The target was a chagasin domain protein of proteinase inhibitor family I42, from Methylocystis, with this sequence: MVREMAIAALLLASPALADETLRLRPGASTTLRLSETPSTGYTWRLDTAASAGLDHLQIVDGGHQRGKNLPGAPGQRLWTLRARTPGTATIRFAYQRPWEPDPVETRAVVVEISP

The starting binder was a 126-residue nanobody: QVQLQESGGGLVQPGSSLRLSCAASGFNFDGFSMHWVRQAPGKGPEWVSIISDDGGGTNYATSVKGRFSISRDNPSKTLYLQMNSLRPEDSAVYYCARLSNIYDGPGYKGGPFDYRGQGTQVTVSS

Backbone model:
Amino acid sequence: MVREMAIAALLLASPALADETLRLRPGASTTLRLSETPSTGYTWRLDTAASAGLDHLQIVDGGHQRGKNLPGAPGQRLWTLRARTPGTATIRFAYQRPWEPDPVETRAVVVEISP
Amino acid sequence: QVQLQESGGGLVQPGSSLRLSCAASGFNFDGFSMHWVRQAPGKGPEWVSIISDDGGGTNYATSVKGRFSISRDNPSKTLYLQMNSLRPEDSAVYYCARLSNIYDGPGYKGGPFDYRGQGTQVTVSS
Repeated sequence: MVREMAIAALLLASPALADETLRLRPGASTTLRLSETPSTGYTWRLDTAASAGLDHLQIVDGGHQRGKNLPGAPGQRLWTLRARTPGTATIRFAYQRPWEPDPVETRAVVVEISP
Repeated sequence: QVQLQESGGGLVQPGSSLRLSCAASGFNFDGFSMHWVRQAPGKGPEWVSIISDDGGGTNYATSVKGRFSISRDNPSKTLYLQMNSLRPEDSAVYYCARLSNIYDGPGYKGGPFDYRGQGTQVTVSS
């Protein structure tokens, strides 16, 4: 018996375009870290309009954590993600100067939440 | 809890200078970019300036560029705005602010600024 393969599933598979996929149980939390150099004016923001399924999560910006004590050295933006309900969320982040209209980099993180 | 308190406003003549301060507490001030925003009577909020968390990156609205200078002192958790060559159109309540980056449930829509203080009045009149 030959079953038809859903090739469209590979073309529709957002994980091939996601920069990271996380798996959490409801009620679990994790820290996501995104590299940034804020002295250049660039910082990560949460792009709620470009994101999907955010009602499955609580997301809190923990601010910049320094990696080294040198001016201009890169560090990490900390994001606390807490899983609320089962489902899938795609969180989109934009790396930009807030006074400029377009980001210079984007990041997509898929969060799969299941019991 | 997050608290921001502005000070240093006043009534001054055109061409004068003022230095605004913003005392921050209740969050990791050193890890956040900070902003100045102003609101004149009958107008919406106007973004004025940003400074990066370590103070190395700054920018300004075109209307204030070259006259205003933003700075911060992370040990004292204080943000500053030096305002030179003040004009009547600079009259407003000035707020320090941190941008919204929180998502917390259905129907939540973060504003353009996560937290701001009560503001300090600047009035420039001849």

The site centered on a target strand running from L57 to H64, with hydrophobic side chains at one end, the acidic D61 in the middle, and then the glycines G62 and G63. Around it lay the target's L46, L54 and W79, a loop carrying P38 and S39, and another carrying P98 and W99. Numbering ran sequentially along each chain, without an antibody scheme. Every structure was predicted, and every effect on binding was read from computed interface scores, with nothing measured. Each mutant was compared with the current lead, initially the starting nanobody, which could not be placed reliably on the target.

The first swap, D104->S in the binder's CDR3, scored level with the start. It removed a negative charge and left a small hydroxyl side chain that only grazed target Q58. There were no dependable earlier contacts to compare, and the swap was set aside.

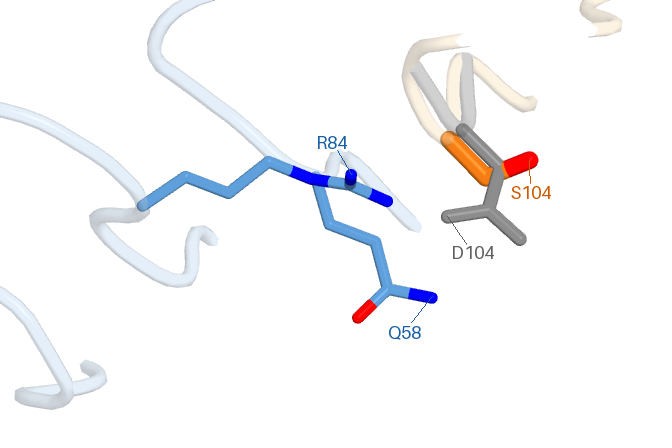
D104->S is shown with target Q58 and R84, the old side chain in gray, the new one in orange and target residues in blue. Dashes in these pictures mark polar contacts in a single prediction; the text follows the consensus of the predictions, so the two can differ.

S52->D, in CDR2, was predicted to bind worse. It added a negative charge, but neither version had a trustworthy pose, so contacts could not explain the loss.

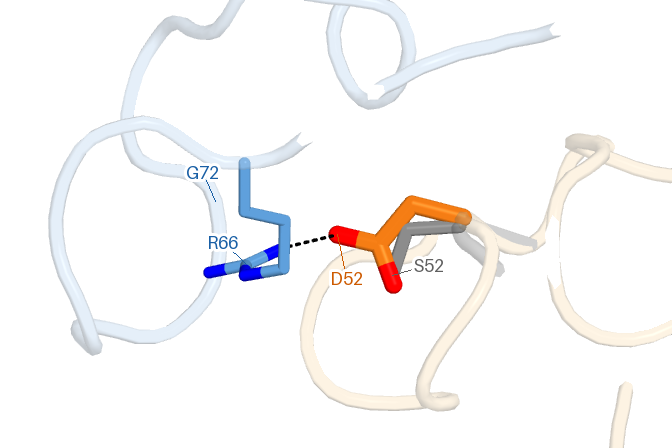
S52->D is shown with target R66 and G72, with the old binder laid onto the new pose.

In CDR1, F32->Y scored below the current lead. Tyrosine kept the aromatic ring and added only a hydroxyl. The nanobody's placement remained uncertain, so what that hydroxyl met was unclear.

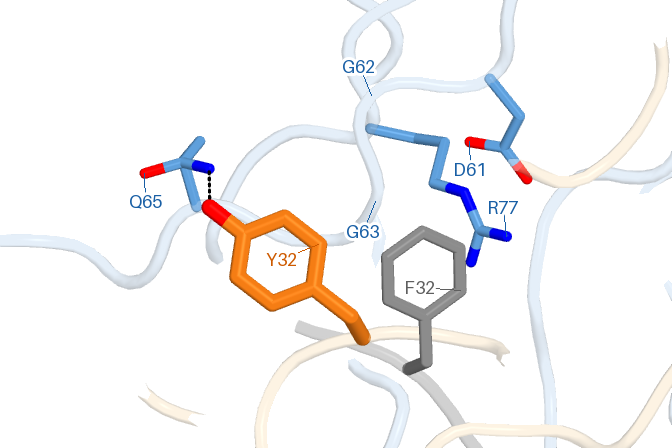
F32->Y is shown with target D61, G62, G63, Q65 and R77.

F32->D, at the same position, was also predicted to bind worse. Here a large hydrophobic ring gave way to a short acid, again without a settled pose to interpret. The starting sequence remained the current lead.

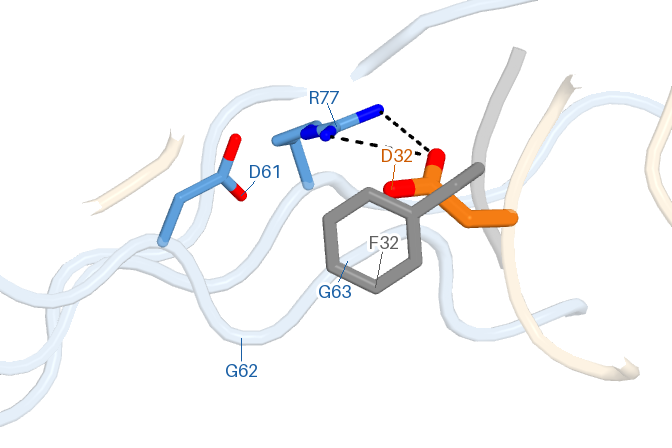
F32->D is shown with target D61, G62, G63 and R77.

With G57->A in CDR2, the modelled interface improved. Where there had been no reliable placement, the alanine now lay lightly against the target's P38 to G41 loop and W99. Such faint contact hardly explained the gain, though alanine's more restricted backbone may have steadied CDR2. This mutant became the current lead.

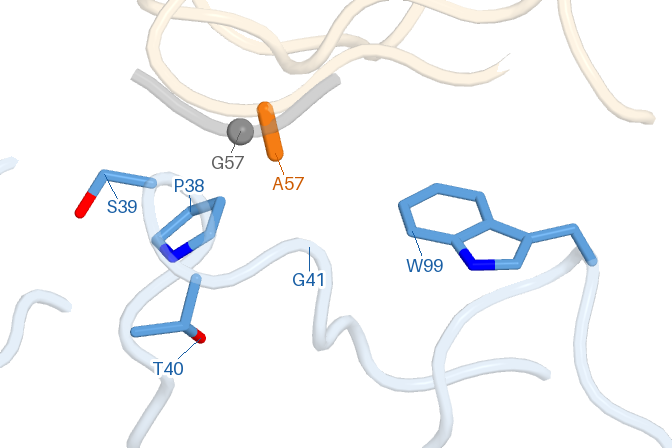
G57->A is shown with target P38, S39, T40, G41 and W99.

The double mutant N59->I + N101->V scored far below that lead. In CDR2, binder N59 had rested on target W99. In CDR3, binder N101 had nestled against target D61 and W79, hydrogen bonded to D61 and to the backbone of target L46, and paired its own backbone with that of D61. With branched hydrophobic residues replacing both amides, the pose was no longer dependable. Either swap, or both, could have been responsible, and neither was kept.

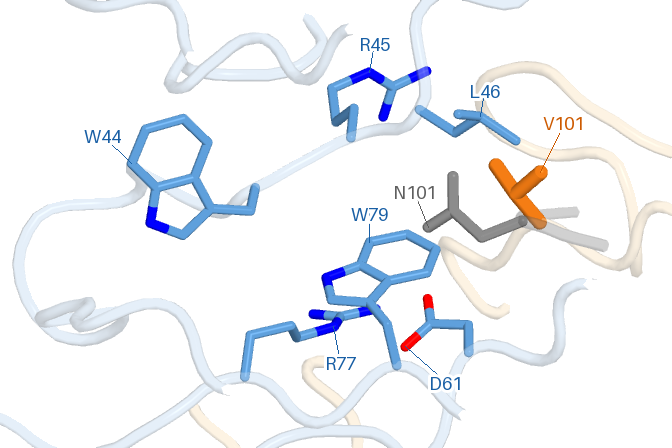
N101->V is shown with target W44, R45, L46, D61, R77 and W79.

F32->K was predicted to bind much worse. In the current lead, the binder's phenylalanine lay across target D61, G62 and G63, whereas with lysine the nanobody lost its defined placement. The glycines probably offered an open, flat stretch of backbone that suited a ring better than a flexible charged chain, even with an acid nearby.

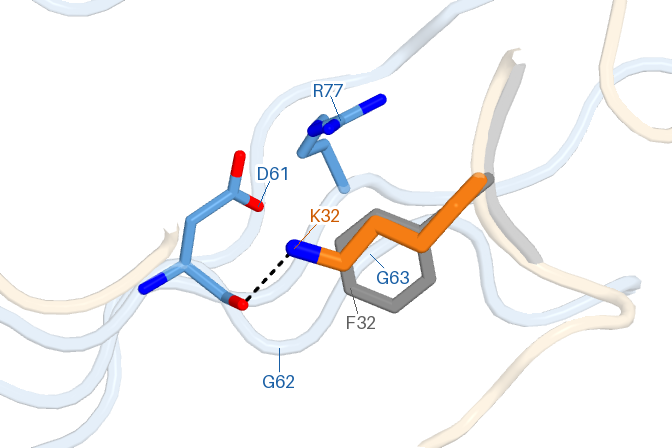
F32->K is shown with target D61, G62, G63 and R77.

The modelled interface deteriorated with N28->D in CDR1. The binder's asparagine had hydrogen bonded to the backbone of target G62, and the aspartate mutant gave no reliable pose. The two side chains were close in shape, but only the amide could donate a hydrogen bond, a plausible reason for the difference.

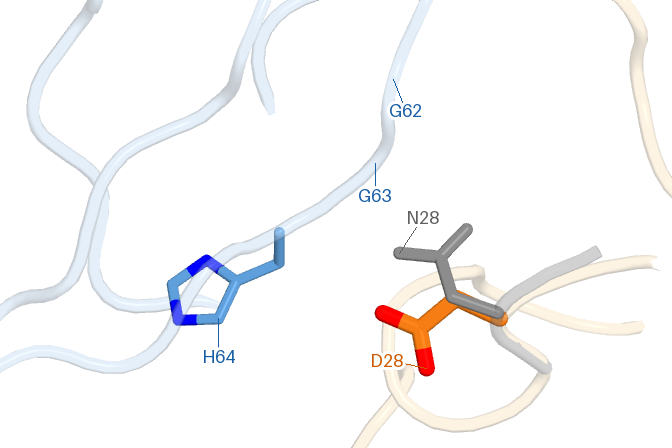
N28->D is shown with target G62, G63 and H64.

N101->P, in CDR3, scored far above the current lead. Proline gave up the asparagine's side-chain hydrogen bonds to target L46 and D61, along with its contact with target W79. It still sat against D61 and retained the backbone hydrogen bond to it. Nearby, binder Y103 gained packing against target L46 and lost a hydrogen bond to target D55.

So the asparagine's side-chain bonds were dispensable. Proline's ring may have held CDR3 in a shape suited to the target strand, something the earlier valine could not have done in the same way. The proline joined A57 in the current lead.

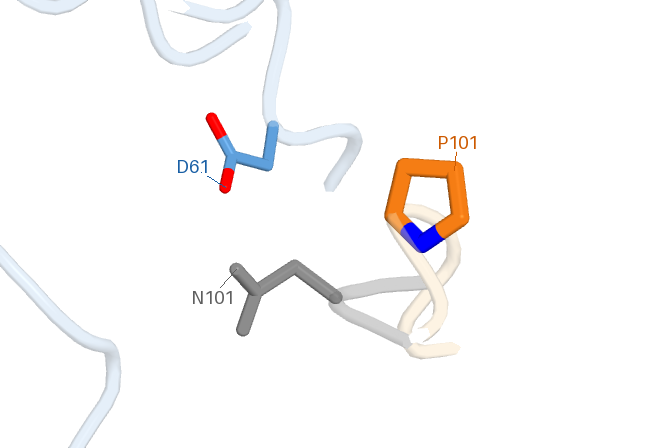
N101->P is shown with target D61, with the old binder laid onto the new pose.

I50->V, in CDR2, was predicted to bind worse. Isoleucine had reached both P98 and W99 of the target, while valine, one carbon smaller, reached only W99. Binder P101 also lost its packing against target D61. The longer side chain was apparently useful for covering this hydrophobic loop, and it stayed.

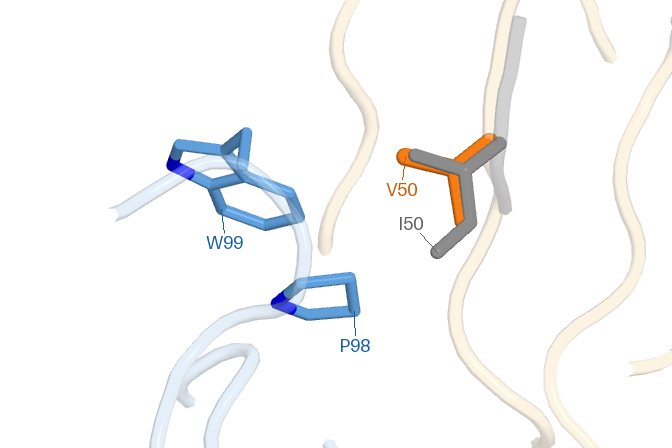
I50->V is shown with target P98 and W99.

Y103->F, in CDR3, left the score about where it was. The tyrosine had lain against target L46, T48 and I59, and the phenylalanine settled against target L46 and L54. Both made the same backbone hydrogen bond with target I59. That suggested the ring and backbone mattered more than the hydroxyl. With nothing gained, the current lead kept its tyrosine.

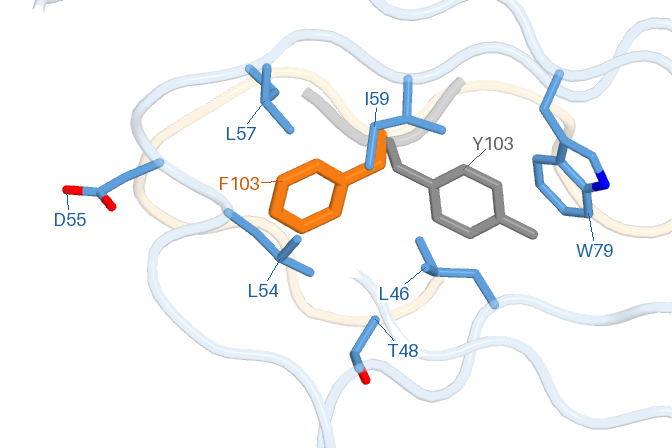
Y103->F is shown with target L46, T48, L54, D55, L57, I59 and W79.

N28->D came up again, now alongside P101, and scored below the current lead. The hydrogen bond to the backbone of target G62 disappeared, and the aspartate merely brushed target H64. Seeing the loss in two backgrounds strengthened the case for a neutral hydrogen bond donor here.

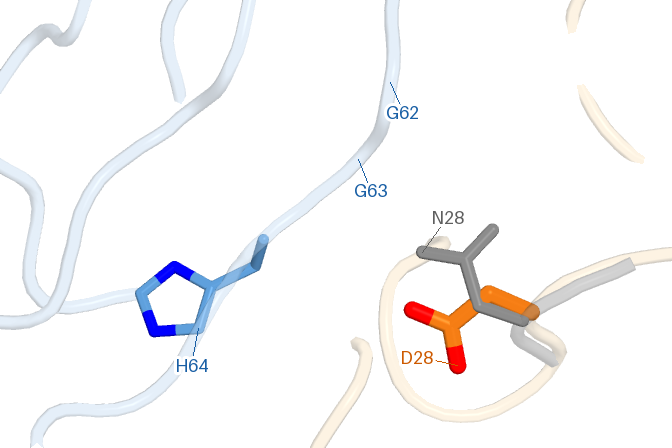
N28->D is shown with target G62, G63 and H64.

T58->N + Y108->A was predicted to bind about as well as the current lead. At binder position 58, in CDR2, threonine and asparagine alike only skimmed target W99. In CDR3, Y108 had no persistent partner, and the alanine came just within reach of target T48. Both positions seemed peripheral, and the swaps were not carried forward.

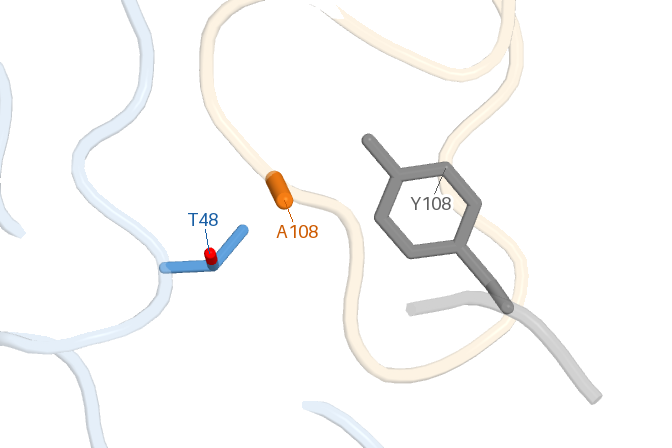
Y108->A is shown with target T48, with the old binder laid onto the new pose.

With G31->L in CDR1, the modelled interface deteriorated sharply. The position's own backbone hydrogen bond with target H64 survived, and the losses appeared elsewhere. Binder N28 let go of target G62, and binder D53 lost its salt bridge to target R66. D53 also moved away from the like-charged target E36, and binder A57 gained packing against target S39, but these changes did not compensate. Glycine's small size or backbone freedom had probably allowed the surrounding loops to seat properly.

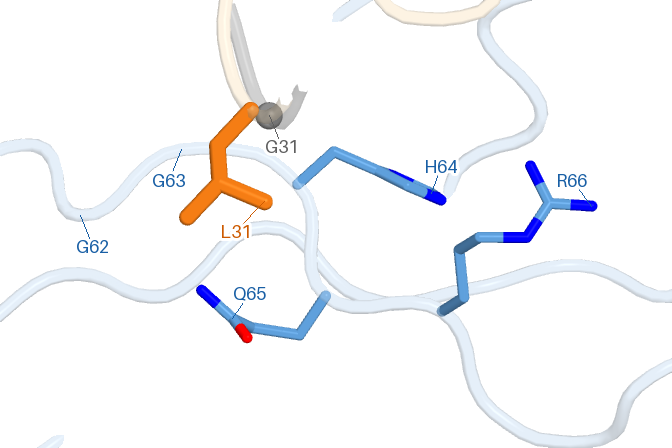
G31->L is shown with target G62, G63, H64, Q65 and R66.

D104->M scored far below the current lead. The binder's aspartate had leaned on target Q58, but methionine found no lasting contact, and the nanobody shifted. Binder L99 now met target R45 and P98, and the backbone of binder S100 bonded to R45. Meanwhile, binder I50 came off target P98, and binder D53 left target P38 and E36. The long hydrophobic chain seemed a poor fit for the original arrangement, and the new contacts did not make up for it.

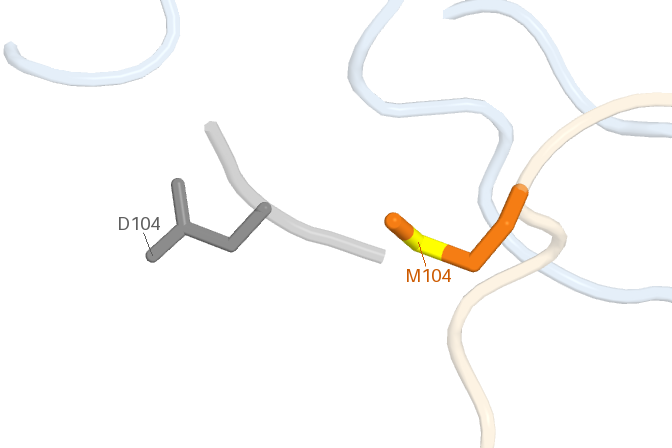
D104->M is shown with the old binder laid onto the new pose and no target residue close enough to draw.

D53->Y + D104->S was predicted to bind better. In CDR2, binder D53 had touched target P38 and H64 and formed a salt bridge with target R66, but it also sat near the negative charge of target E36. Tyrosine gave up the salt bridge, removed that like-charge pairing, kept the packing and added a hydrogen bond to H64. In CDR3, binder S104 traded the aspartate's contact with target Q58 for hydrogen bonds to the backbones of target L54, L57 and I59. It also packed against that L54 and paired its own backbone with I59.

Elsewhere, the backbone of binder G31 gained a bond to target R77, while that of binder D30 lost its bond to R66. Binder D54 exchanged packing against target S39 for a hydrogen bond to it and contact with P38. Charge relief and the serine's close fit were both plausible contributors. Serine alone had made no difference earlier, but in a design without a reliable pose, so the credit could not be divided. Both swaps entered the current lead.

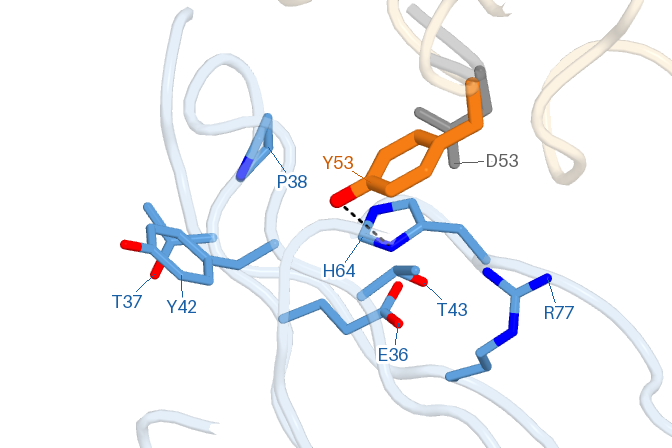
D53->Y is shown with target E36, T37, P38, Y42, T43, H64 and R77.

F32->I scored far below this lead. The binder's ring had covered target D61, G62 and G63, whereas isoleucine made only glancing contact with target G63 and R77. Binder D54 also lost its packing against target P38. Hydrophobicity alone was evidently insufficient. Since tyrosine, aspartate and lysine had all scored below phenylalanine too, this spot appeared to favor a flat ring without a polar tip.

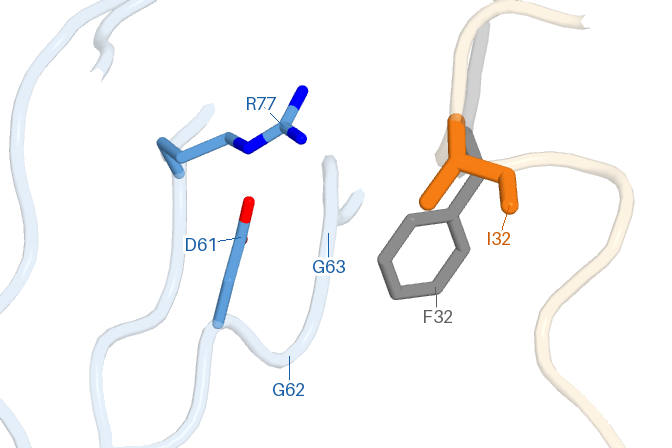
F32->I is shown with target D61, G62, G63 and R77.

The best design overall carried D53->Y + G57->A + N101->P + D104->S. It had a confidently modelled interface and was predicted to bind far better than the start. Its sequence was: QVQLQESGGGLVQPGSSLRLSCAASGFNFDGFSMHWVRQAPGKGPEWVSIISYDGGATNYATSVKGRFSISRDNPSKTLYLQMNSLRPEDSAVYYCARLSPIYSGPGYKGGPFDYRGQGTQVTVSS

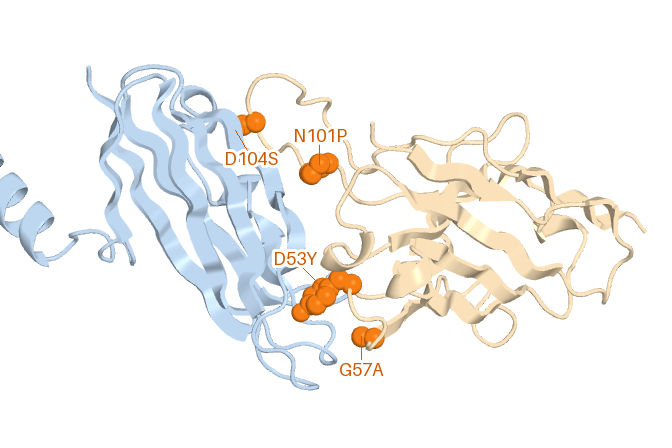
The whole final complex is shown with the target in pale blue, the binder in pale orange and the side chains that differ from the start as orange spheres.

So what did this target want from a binder? The predictions favored backbone pairing along its central strand, with binder Y103 and S104 meeting target I59, binder P101 meeting target D61, and binder G31 meeting target H64. In CDR3, they favored a rigid proline at 101, either tyrosine or phenylalanine at 103 against target L46, and a small polar residue at 104, with binder P106 resting against target Q58 and R84. In CDR1, they favored an amide at 28, glycine at 31, and phenylalanine at 32 over the target's glycines. In CDR2, the best model had isoleucine at 50 spanning target P98 and W99, alanine at 57 and asparagine at 59 against that same tryptophan, tyrosine at 53 against target P38 and H64, and aspartate at 54 bonding to target S39. The support for Y53 and S104 applied to them as a pair.

The predictions argued against an acid at binder position 28 or 52, bulk at 31, any of the tested replacements for F32, a shorter side chain at 50, a long hydrophobic one at 104, and branched hydrophobic residues at 59 and 101 together. Overall, they favored side chains that fitted the target closely while letting the binder's loops reach its exposed backbone.